Stepwise mutation of a minibinder against riboflavin synthase

The target was bacterial riboflavin synthase.

Target sequence: MFTGLVEEIGLIQAATRQQGGVRFVIFAERVLEGLEIGDSVAVSGVCLTVVKKGADHFAVDAVQETLQRSTLARWTEGTAVNLERALPVGGRVGGHFVQGHVDGIGRVQDLQTRSPGYWLTLQLSGDCAALCVEKGSIAIDGVSLTIADVNEEVISLAVIPHTAEHTTLCRRRSGDEVNVETDLLGKYVQRLLTNGKPASGLTLEKLFEWGF

Starting minibinder sequence: SYHRYMARLRELKIRLLEAVANVGRYIKDFSGRDRRKILRLFIKIARLLRNPEHDPADVERLLDRLLAVVKDHAPAKGHVEEFQGDFRRFVAQ

Computed backbone of the complex, before any changes:
């Protein structure tokens, strides 16, 4: 479980193709503290399991399905990524509940300086955009943001200075791809409204635990 | 008291989700545009209720908009009356 409050920017050291996926070696400092093999880390919003750890890096394996629905297939040596360690339930502050299960890829339309921060405009898929509402939460490359405006499949987001300084978001340029995870509350409402079932493990009790 | 207020807020959240389920029984009778509007209105209301310090007037405005969309497509009279009943309980806090 994650909050969308990024702890540091890491750097892809290596991406090695393996049977059924890719192994990434990631330079890090802060998130390595107390990190153990088997722990989960959100890497630009993708929940991945640590398979190796060294003094200045860790490695994760990404399976084919994860590569297909996220920007992971594009990551190469030198790619900057947002890092957040998984925390036990109950440590909630500032952000929103983020699973680290990317729903799709969005595309940066524009990034404008808006003192004291930035305005980020993204083109989303119809499925992702349908769950976006003004003042709602969304995770972009693992960063919890508040939606300022929704116009069809385009959303605008205010990026405050602290977030701009401590994440990859303000390094984005028009045409860049980003990982998108919509708010779980919206998914629950959508599933209930369309007479579908909530996702396995997504219950009303979990919504209340997550602040609903 | 605070505890009584929070218990009532929890009850409102549950009633909102019951209203979602009730509309779900006939959501297919709506146009795609209206279905998206209804979905977003329910999400907006749910988000407001997540904040215990929300302005009740904001919730009332969203519920009025939601009710207007549902009444325009009243697939069954009983469903509209049931939804209106849930709406009144919801607003009365």
């Amino acid at each position: 479980m994650f909050t969308g409050l990024v702890e540091e920017i890491g750097l892809i050291q290596a991406a090695t193709r393996q049977q059924g996926g890719v192994r990434f070696v990631i330079f890090a400092e802060r998130v390595l503290e107390g990190l153990e093999i088997g722990d989960s880390v959100a890497v630009s919003g993708v929940c991945l399991t640590v398979v190796k750890k060294g003094a200045d890096h860790f490695a994760v394996d990404a399976v084919q399905e994860t590569l297909q629905r996220s920007t992971l297939a594009r990551w190469t040596e030198g790619t900057a990524v947002n890092l957040e360690r998984a925390l036990p339930v109950g440590g909630r502050v500032g952000g929103h509940f983020v699973q680290g299960h990317v729903d799709g890829i969005g595309r940066v339309q524009d990034l404008q300086t808006r003192s004291p921060g930035y305005w980020l405009t993204l083109q989303l898929s119809g499925d992702c955009a349908a769950l976006c509402v003004e003042k709602g939460s969304i995770a972009i490359d693992g960063v919890s943001l508040t939606i300022a405006d929704v116009n069809e499949e385009v959303i605008s987001l205010a990026v405050i200075p602290h977030t701009a300084e401590h994440t990859t978001l303000c390094r984005r340029r028009s045409g860049d791809e980003v990982n998108v995870e919509t708010d779980l509350l919206g998914k629950y409402v959508q599933r209930l409204l369309t007479n579908g079932k909530p996702a396995s493990g997504l219950t009303l009790e979990k919504l209340f635990e997550w602040g609903f | 008291s605070y505890h009584r207020y929070m218990a009532r807020l929890r009850e409102l959240k549950i009633r909102l989700l019951e209203a979602v389920a009730n509309v779900g029984r006939y959501i297919k009778d709506f146009s795609g545009r209206d279905r998206r509007k209804i979905l977003r209105l329910f999400i907006k209301i749910a988000r407001l209720l997540r904040n215990p310090e929300h302005d009740p007037a904001d919730v009332e405005r969203l519920l009025d908009r939601l009710l207007a969309v549902v009444k325009d497509h009243a697939p069954a009279k009983g469903h509209v009356e049931e939804f209106q009943g849930d709406f009144r309980r919801f607003v009365a806090q």

All structures here were computer models, and every effect on binding was predicted from them rather than measured.

The first step was L39V, in helix 2 of the binder, where leucine rested against V189, Q190 and L193 of the target. The thing to know about L39V is that it greatly weakened the predicted interaction with the target. Valine reached only L193, which suggested that its shorter, beta-branched side chain could not span this stretch of target helix. The starting design remained the running best.

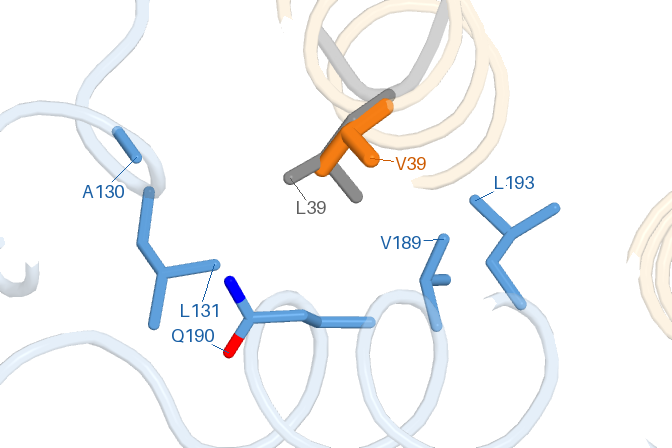
L39V, with the old side chain in gray, the new one in orange and target residues, including V189, Q190 and L193, in blue. Here and below, any dashes link polar atoms that lie close in one sampled model; only those that persist from model to model count as bonds in the text.

The next step, L39R, replaced the same leucine, beside target V189, Q190 and L193, with a long, positively charged residue. The prediction was that, should L39R be made, recognition of the target would deteriorate sharply. The variant could not be placed reliably on the target and was dropped. A likely reason was the cost of burying a charge against a mostly nonpolar surface.

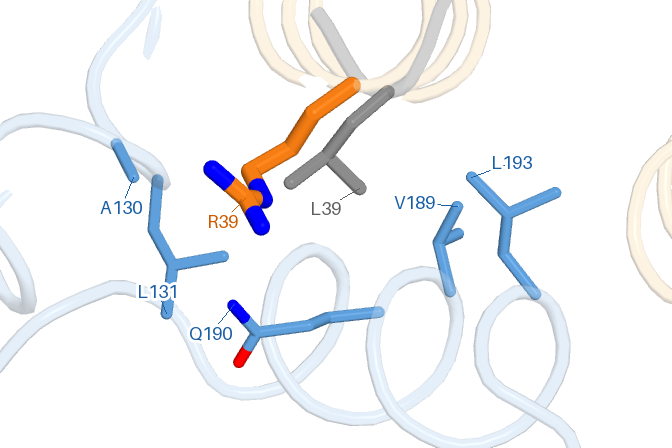
L39R laid onto the earlier design's pose, near target V189, Q190 and L193.

L39F then offered that same target patch an aromatic ring in place of leucine. Predicted binding under L39F was severely impaired, and no dependable pose emerged. Phenylalanine is hydrophobic, but it may have been too bulky and rigid here. Together with the valine and arginine results, this suggested that the site needed leucine's shape as well as its nonpolar character, and L39 stayed.

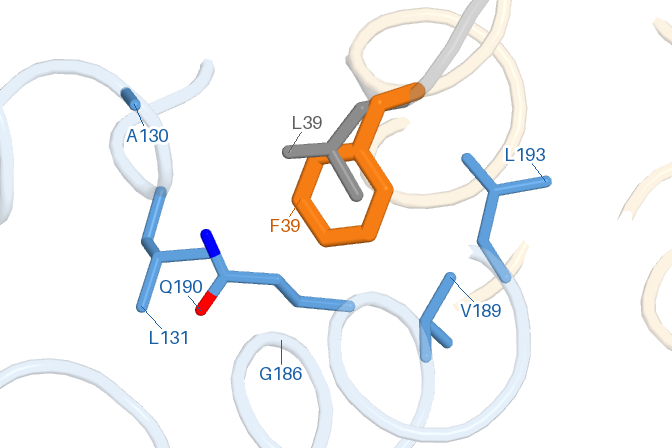
L39F laid onto the earlier design's pose, near target G186, V189, Q190 and L193.

K44L changed a helix 2 lysine that lay against target V133. In simulations of the complex, the K44L variant bound far more favorably than the running best. Leucine also touched V133, while binder R40 lost a hydrogen bond to the backbone of target C132. Leucine probably gave the loop valine a better nonpolar partner, without holding a charge beside it. K44L was carried forward.

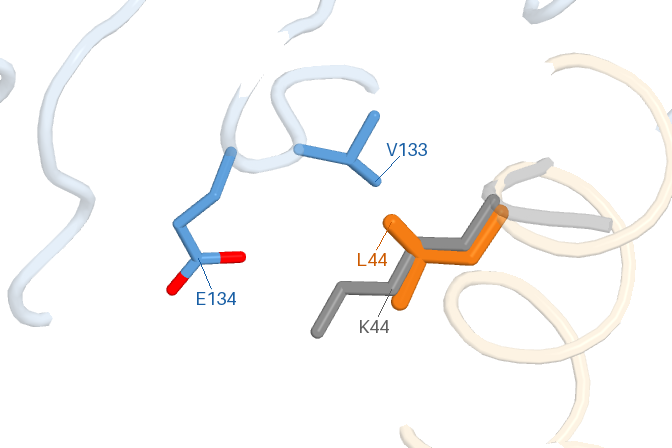
K44L beside target V133 and E134.

On that new background, R40K exchanged one positive residue for another in helix 2, where arginine leaned on target V133. The R40K variant was predicted to be a far worse binder than the running best, so arginine stayed. Lysine lacks arginine's broad, flat guanidinium group, but with no trustworthy pose, the contacts could not show whether that mattered.

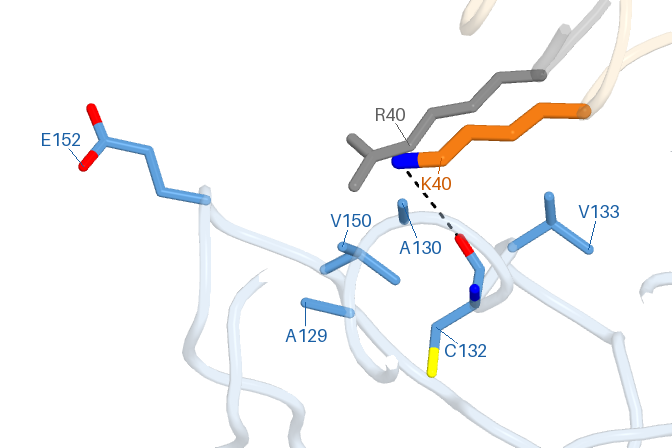
R40K with target A129, A130, C132 and V133.

A21L enlarged a helix 1 alanine that only grazed target L192. The model output for A21L was essentially unaltered binding. Leucine lay against target G196 instead, in the loop just past the target helix. A glycine offers little surface to bury, which may be why the added bulk earned nothing. The mutation was not kept.

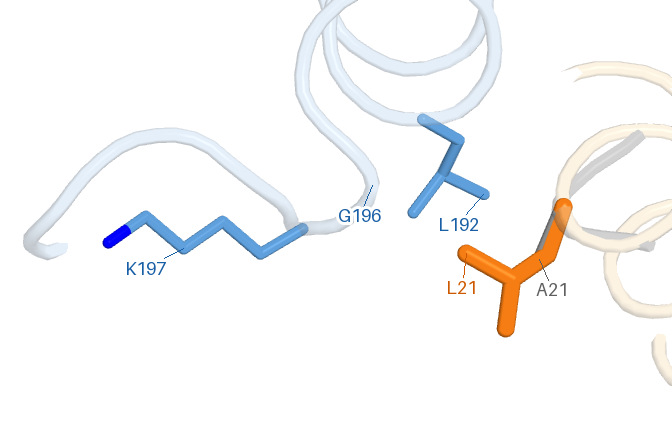
A21L with target L192, G196 and K197.

R47F replaced a helix 2 arginine that, in the running best, touched target G136 and formed a hydrogen bond to S137. The thing to know about R47F is that it left the predicted strength of the interaction about where it was. The ring met target V133, G136, D183 and L185, but the hydrogen bond disappeared and binder A46 lost contact with target F212. Gains and losses plausibly cancelled, and the running best did not change.

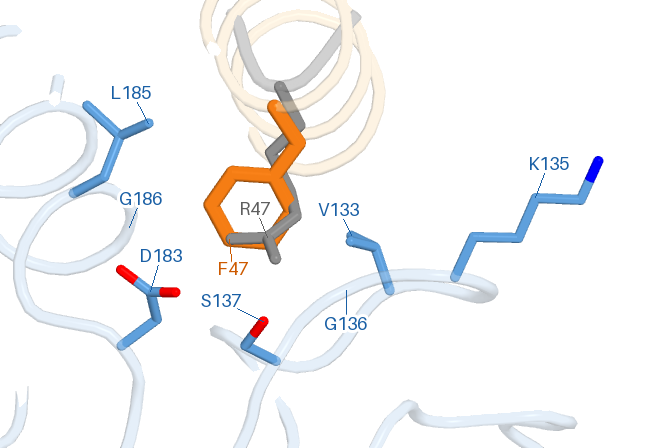
R47F among target V133, G136, S137, D183 and L185.

I27M altered a helix 1 isoleucine that sat against target L193. Should I27M be made, the model indicated, recognition of the target would continue much as before. Methionine touched the same leucine, so a flexible nonpolar side chain apparently served as well as a branched one. Isoleucine was retained.

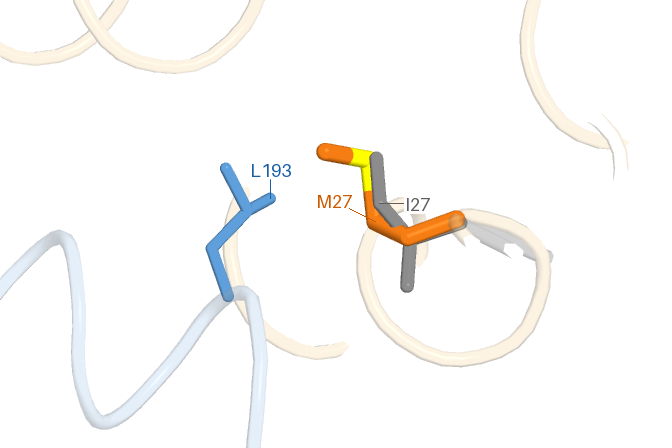
I27M beside target L193.

R47V put a small, branched side chain in place of the binder arginine that contacted target G136 and S137. Computed binding under R47V was improved. Valine settled against target V133, K135 and G136, while binder R40 moved off V133. A compact nonpolar residue may have suited the close approach to this loop and strand, and unlike phenylalanine it spared the contact between binder A46 and target F212. R47V joined K44L in the running best.

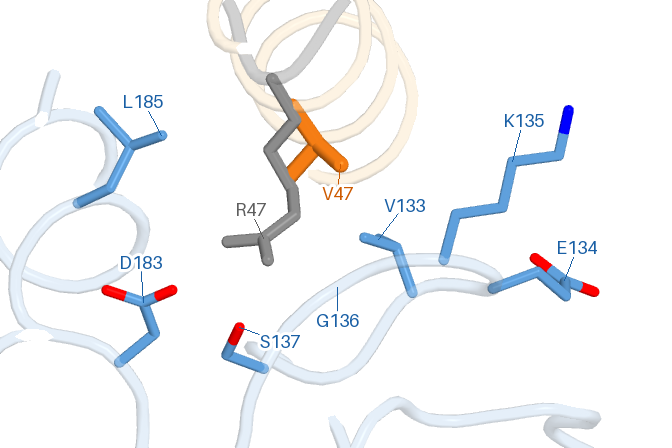
R47V with target V133, K135, G136 and S137.

R40K was then tried on this background, in which the binder's arginine formed a salt bridge with target E134. In simulations, the variant bound about as favorably as the running best. Lysine gave up the salt bridge but touched target A130 and made hydrogen bonds to the backbone of A129 and C132, probably an even trade. It was not kept. The same mutation had been very costly before R47V, a reminder that an outcome can depend on the surrounding sequence.

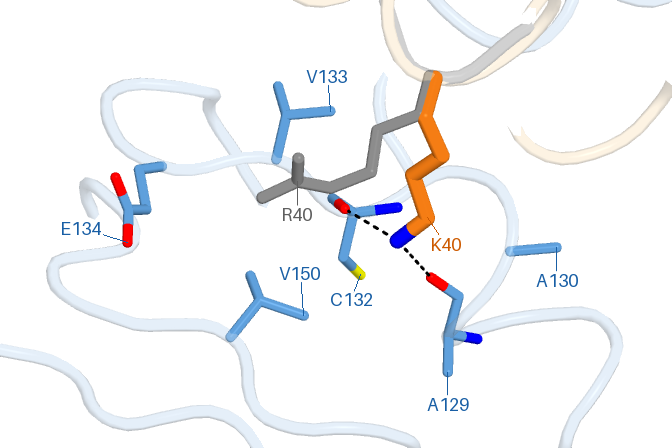
R40K with target A129, A130, C132 and E134.

V20A trimmed a helix 1 valine that touched target V189, L192 and L193. The V20A variant was predicted to be about as good a binder as the running best. Alanine still reached L192 and L193 but not V189, and binder R50 lost its contact with target L185. The remaining packing was apparently enough, though with no gain the mutation was set aside.

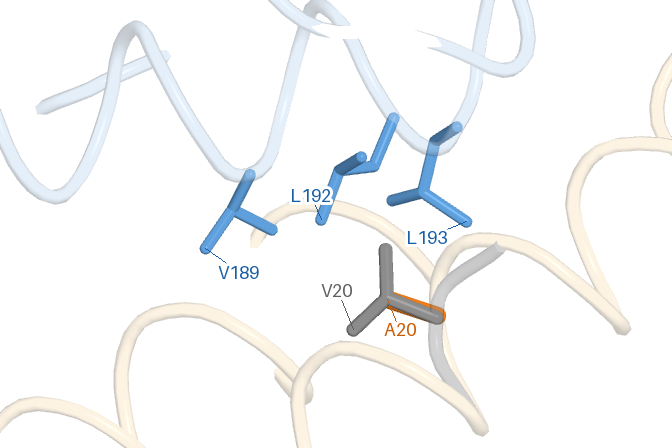
V20A facing target V189, L192 and L193.

E81Q removed a negative charge from binder helix 4, at a position with no lasting contact with the target. The model output for E81Q was practically unchanged binding. Glutamine did not engage the target either, as would be expected so far from the interface. Binder V47 lost its contact with target V133, a shift with no evident link to the mutation. E81 stayed.

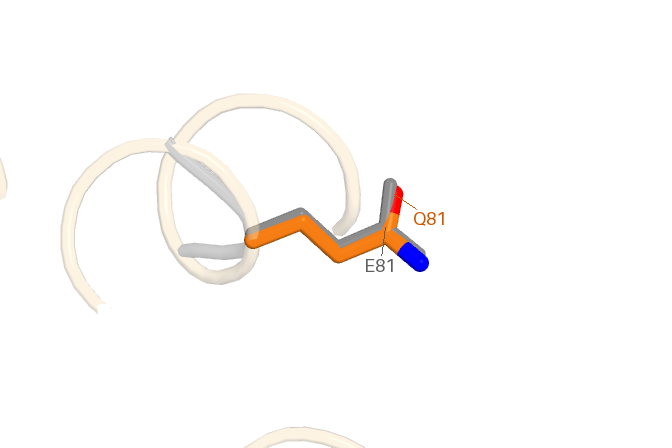
E81Q, with no target residue close enough to be drawn.

K13V replaced a helix 1 lysine that lay along target F208 and F212 and formed a hydrogen bond to the backbone of F212. The thing to know about K13V is that it made little difference to predicted binding. Valine touched target L207 and F212 without the hydrogen bond, and its neighbors rearranged. Binder M6 and L9 gained contact with target F212, binder R10 shifted from target F208 to L207, and binder I14 left target L204 and F208. This nonpolar patch seemed to accept more than one packing arrangement. The mutation was not carried forward.

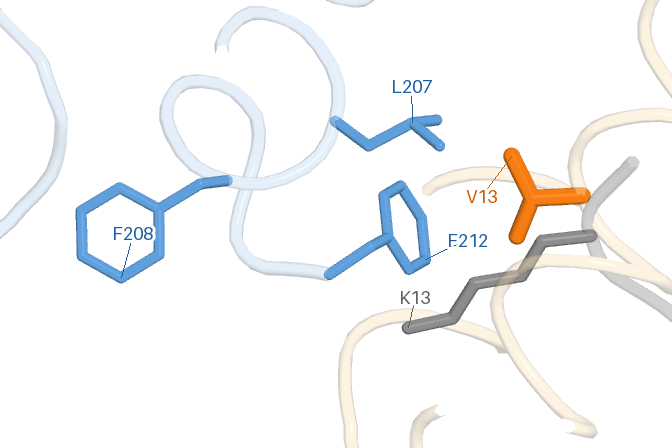
K13V with target L207, F208 and F212.

I27S introduced a small polar residue where the binder's isoleucine rested on target L193. The prediction was that, should I27S be made, recognition would stay roughly the same. Serine formed a hydrogen bond to the backbone of L193, perhaps offsetting the lost packing. Binder R40 also traded its salt bridge with target E134 for a hydrogen bond to the backbone of C132. As with methionine, the position proved tolerant, and the running best was unchanged.

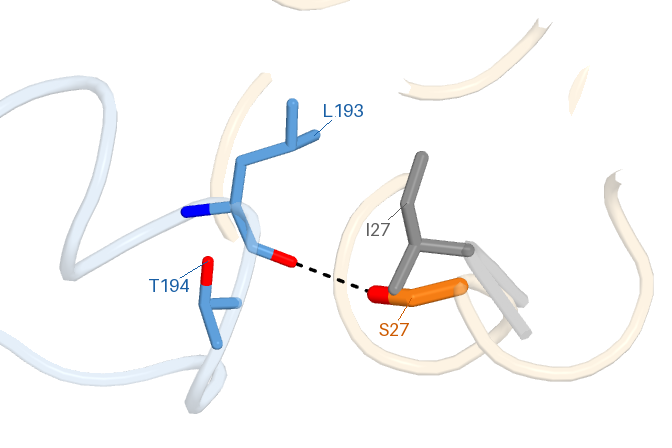
I27S beside target L193 and T194.

G24A added a methyl group to a helix 1 glycine that scarcely reached target L193. Modelled binding under G24A was preserved. Alanine made fuller contact with L193, and it generally favors helices more than glycine does, but any benefit was presumably too small to register. Glycine was retained.

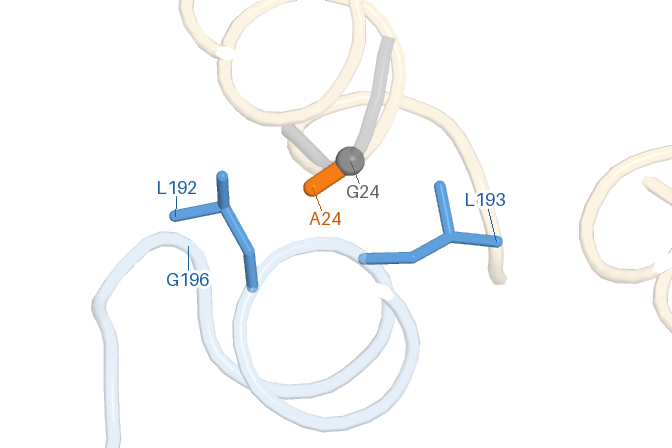
G24A with target L192, L193 and G196.

I38E placed a negative charge in helix 2, where isoleucine pressed against target L193. In simulations, the I38E variant bound far less favorably than the running best and had no reliable pose. A carboxylate beside that leucine would probably have to shed water with no polar partner in return, and it might also have disturbed the binder's own packing. The mutation was rejected.

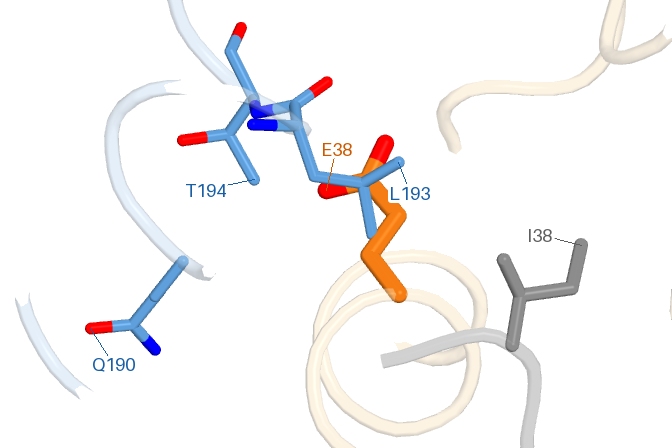
I38E laid onto the earlier design's pose, near target Q190, L193 and T194.

The best design overall carried K44L and R47V, and it was predicted to bind far better than the starting design.

Its sequence: SYHRYMARLRELKIRLLEAVANVGRYIKDFSGRDRRKILRLFILIAVLLRNPEHDPADVERLLDRLLAVVKDHAPAKGHVEEFQGDFRRFVAQ

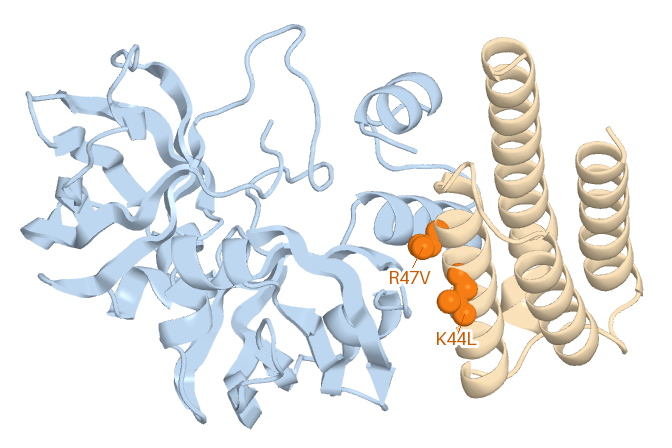
The whole final complex, with the target in pale blue, the binder in pale orange and the side chains changed by K44L and R47V as orange spheres.

The predictions favored a largely nonpolar binder face built from helices 1 and 2. Binder L17, V20, I38, L39, F42 and I43 covered the target helix bearing V189, L192 and L193. Position 39 did best with leucine, and position 38 with isoleucine rather than an acid. Beside target V133 to G136, leucine at binder position 44 and a compact valine at 47 were preferred to long, positive side chains, whereas an aromatic ring at 47 added nothing overall.

Binder R10, K13, I14 and A46 covered the region around target F208 and F212. Salt bridges joined binder R10, R40 and R50 to target E205, E134 and D183, respectively, although the R40 bridge appeared replaceable and R10 and R50 were never mutated. Binder positions 13, 20, 21, 24 and 27 tolerated the substitutions tried without gaining from them. The predictions argued against a charge at 38 or 39, against a shorter or aromatic residue at 39, and against assuming that lysine could stand in for R40 on every background.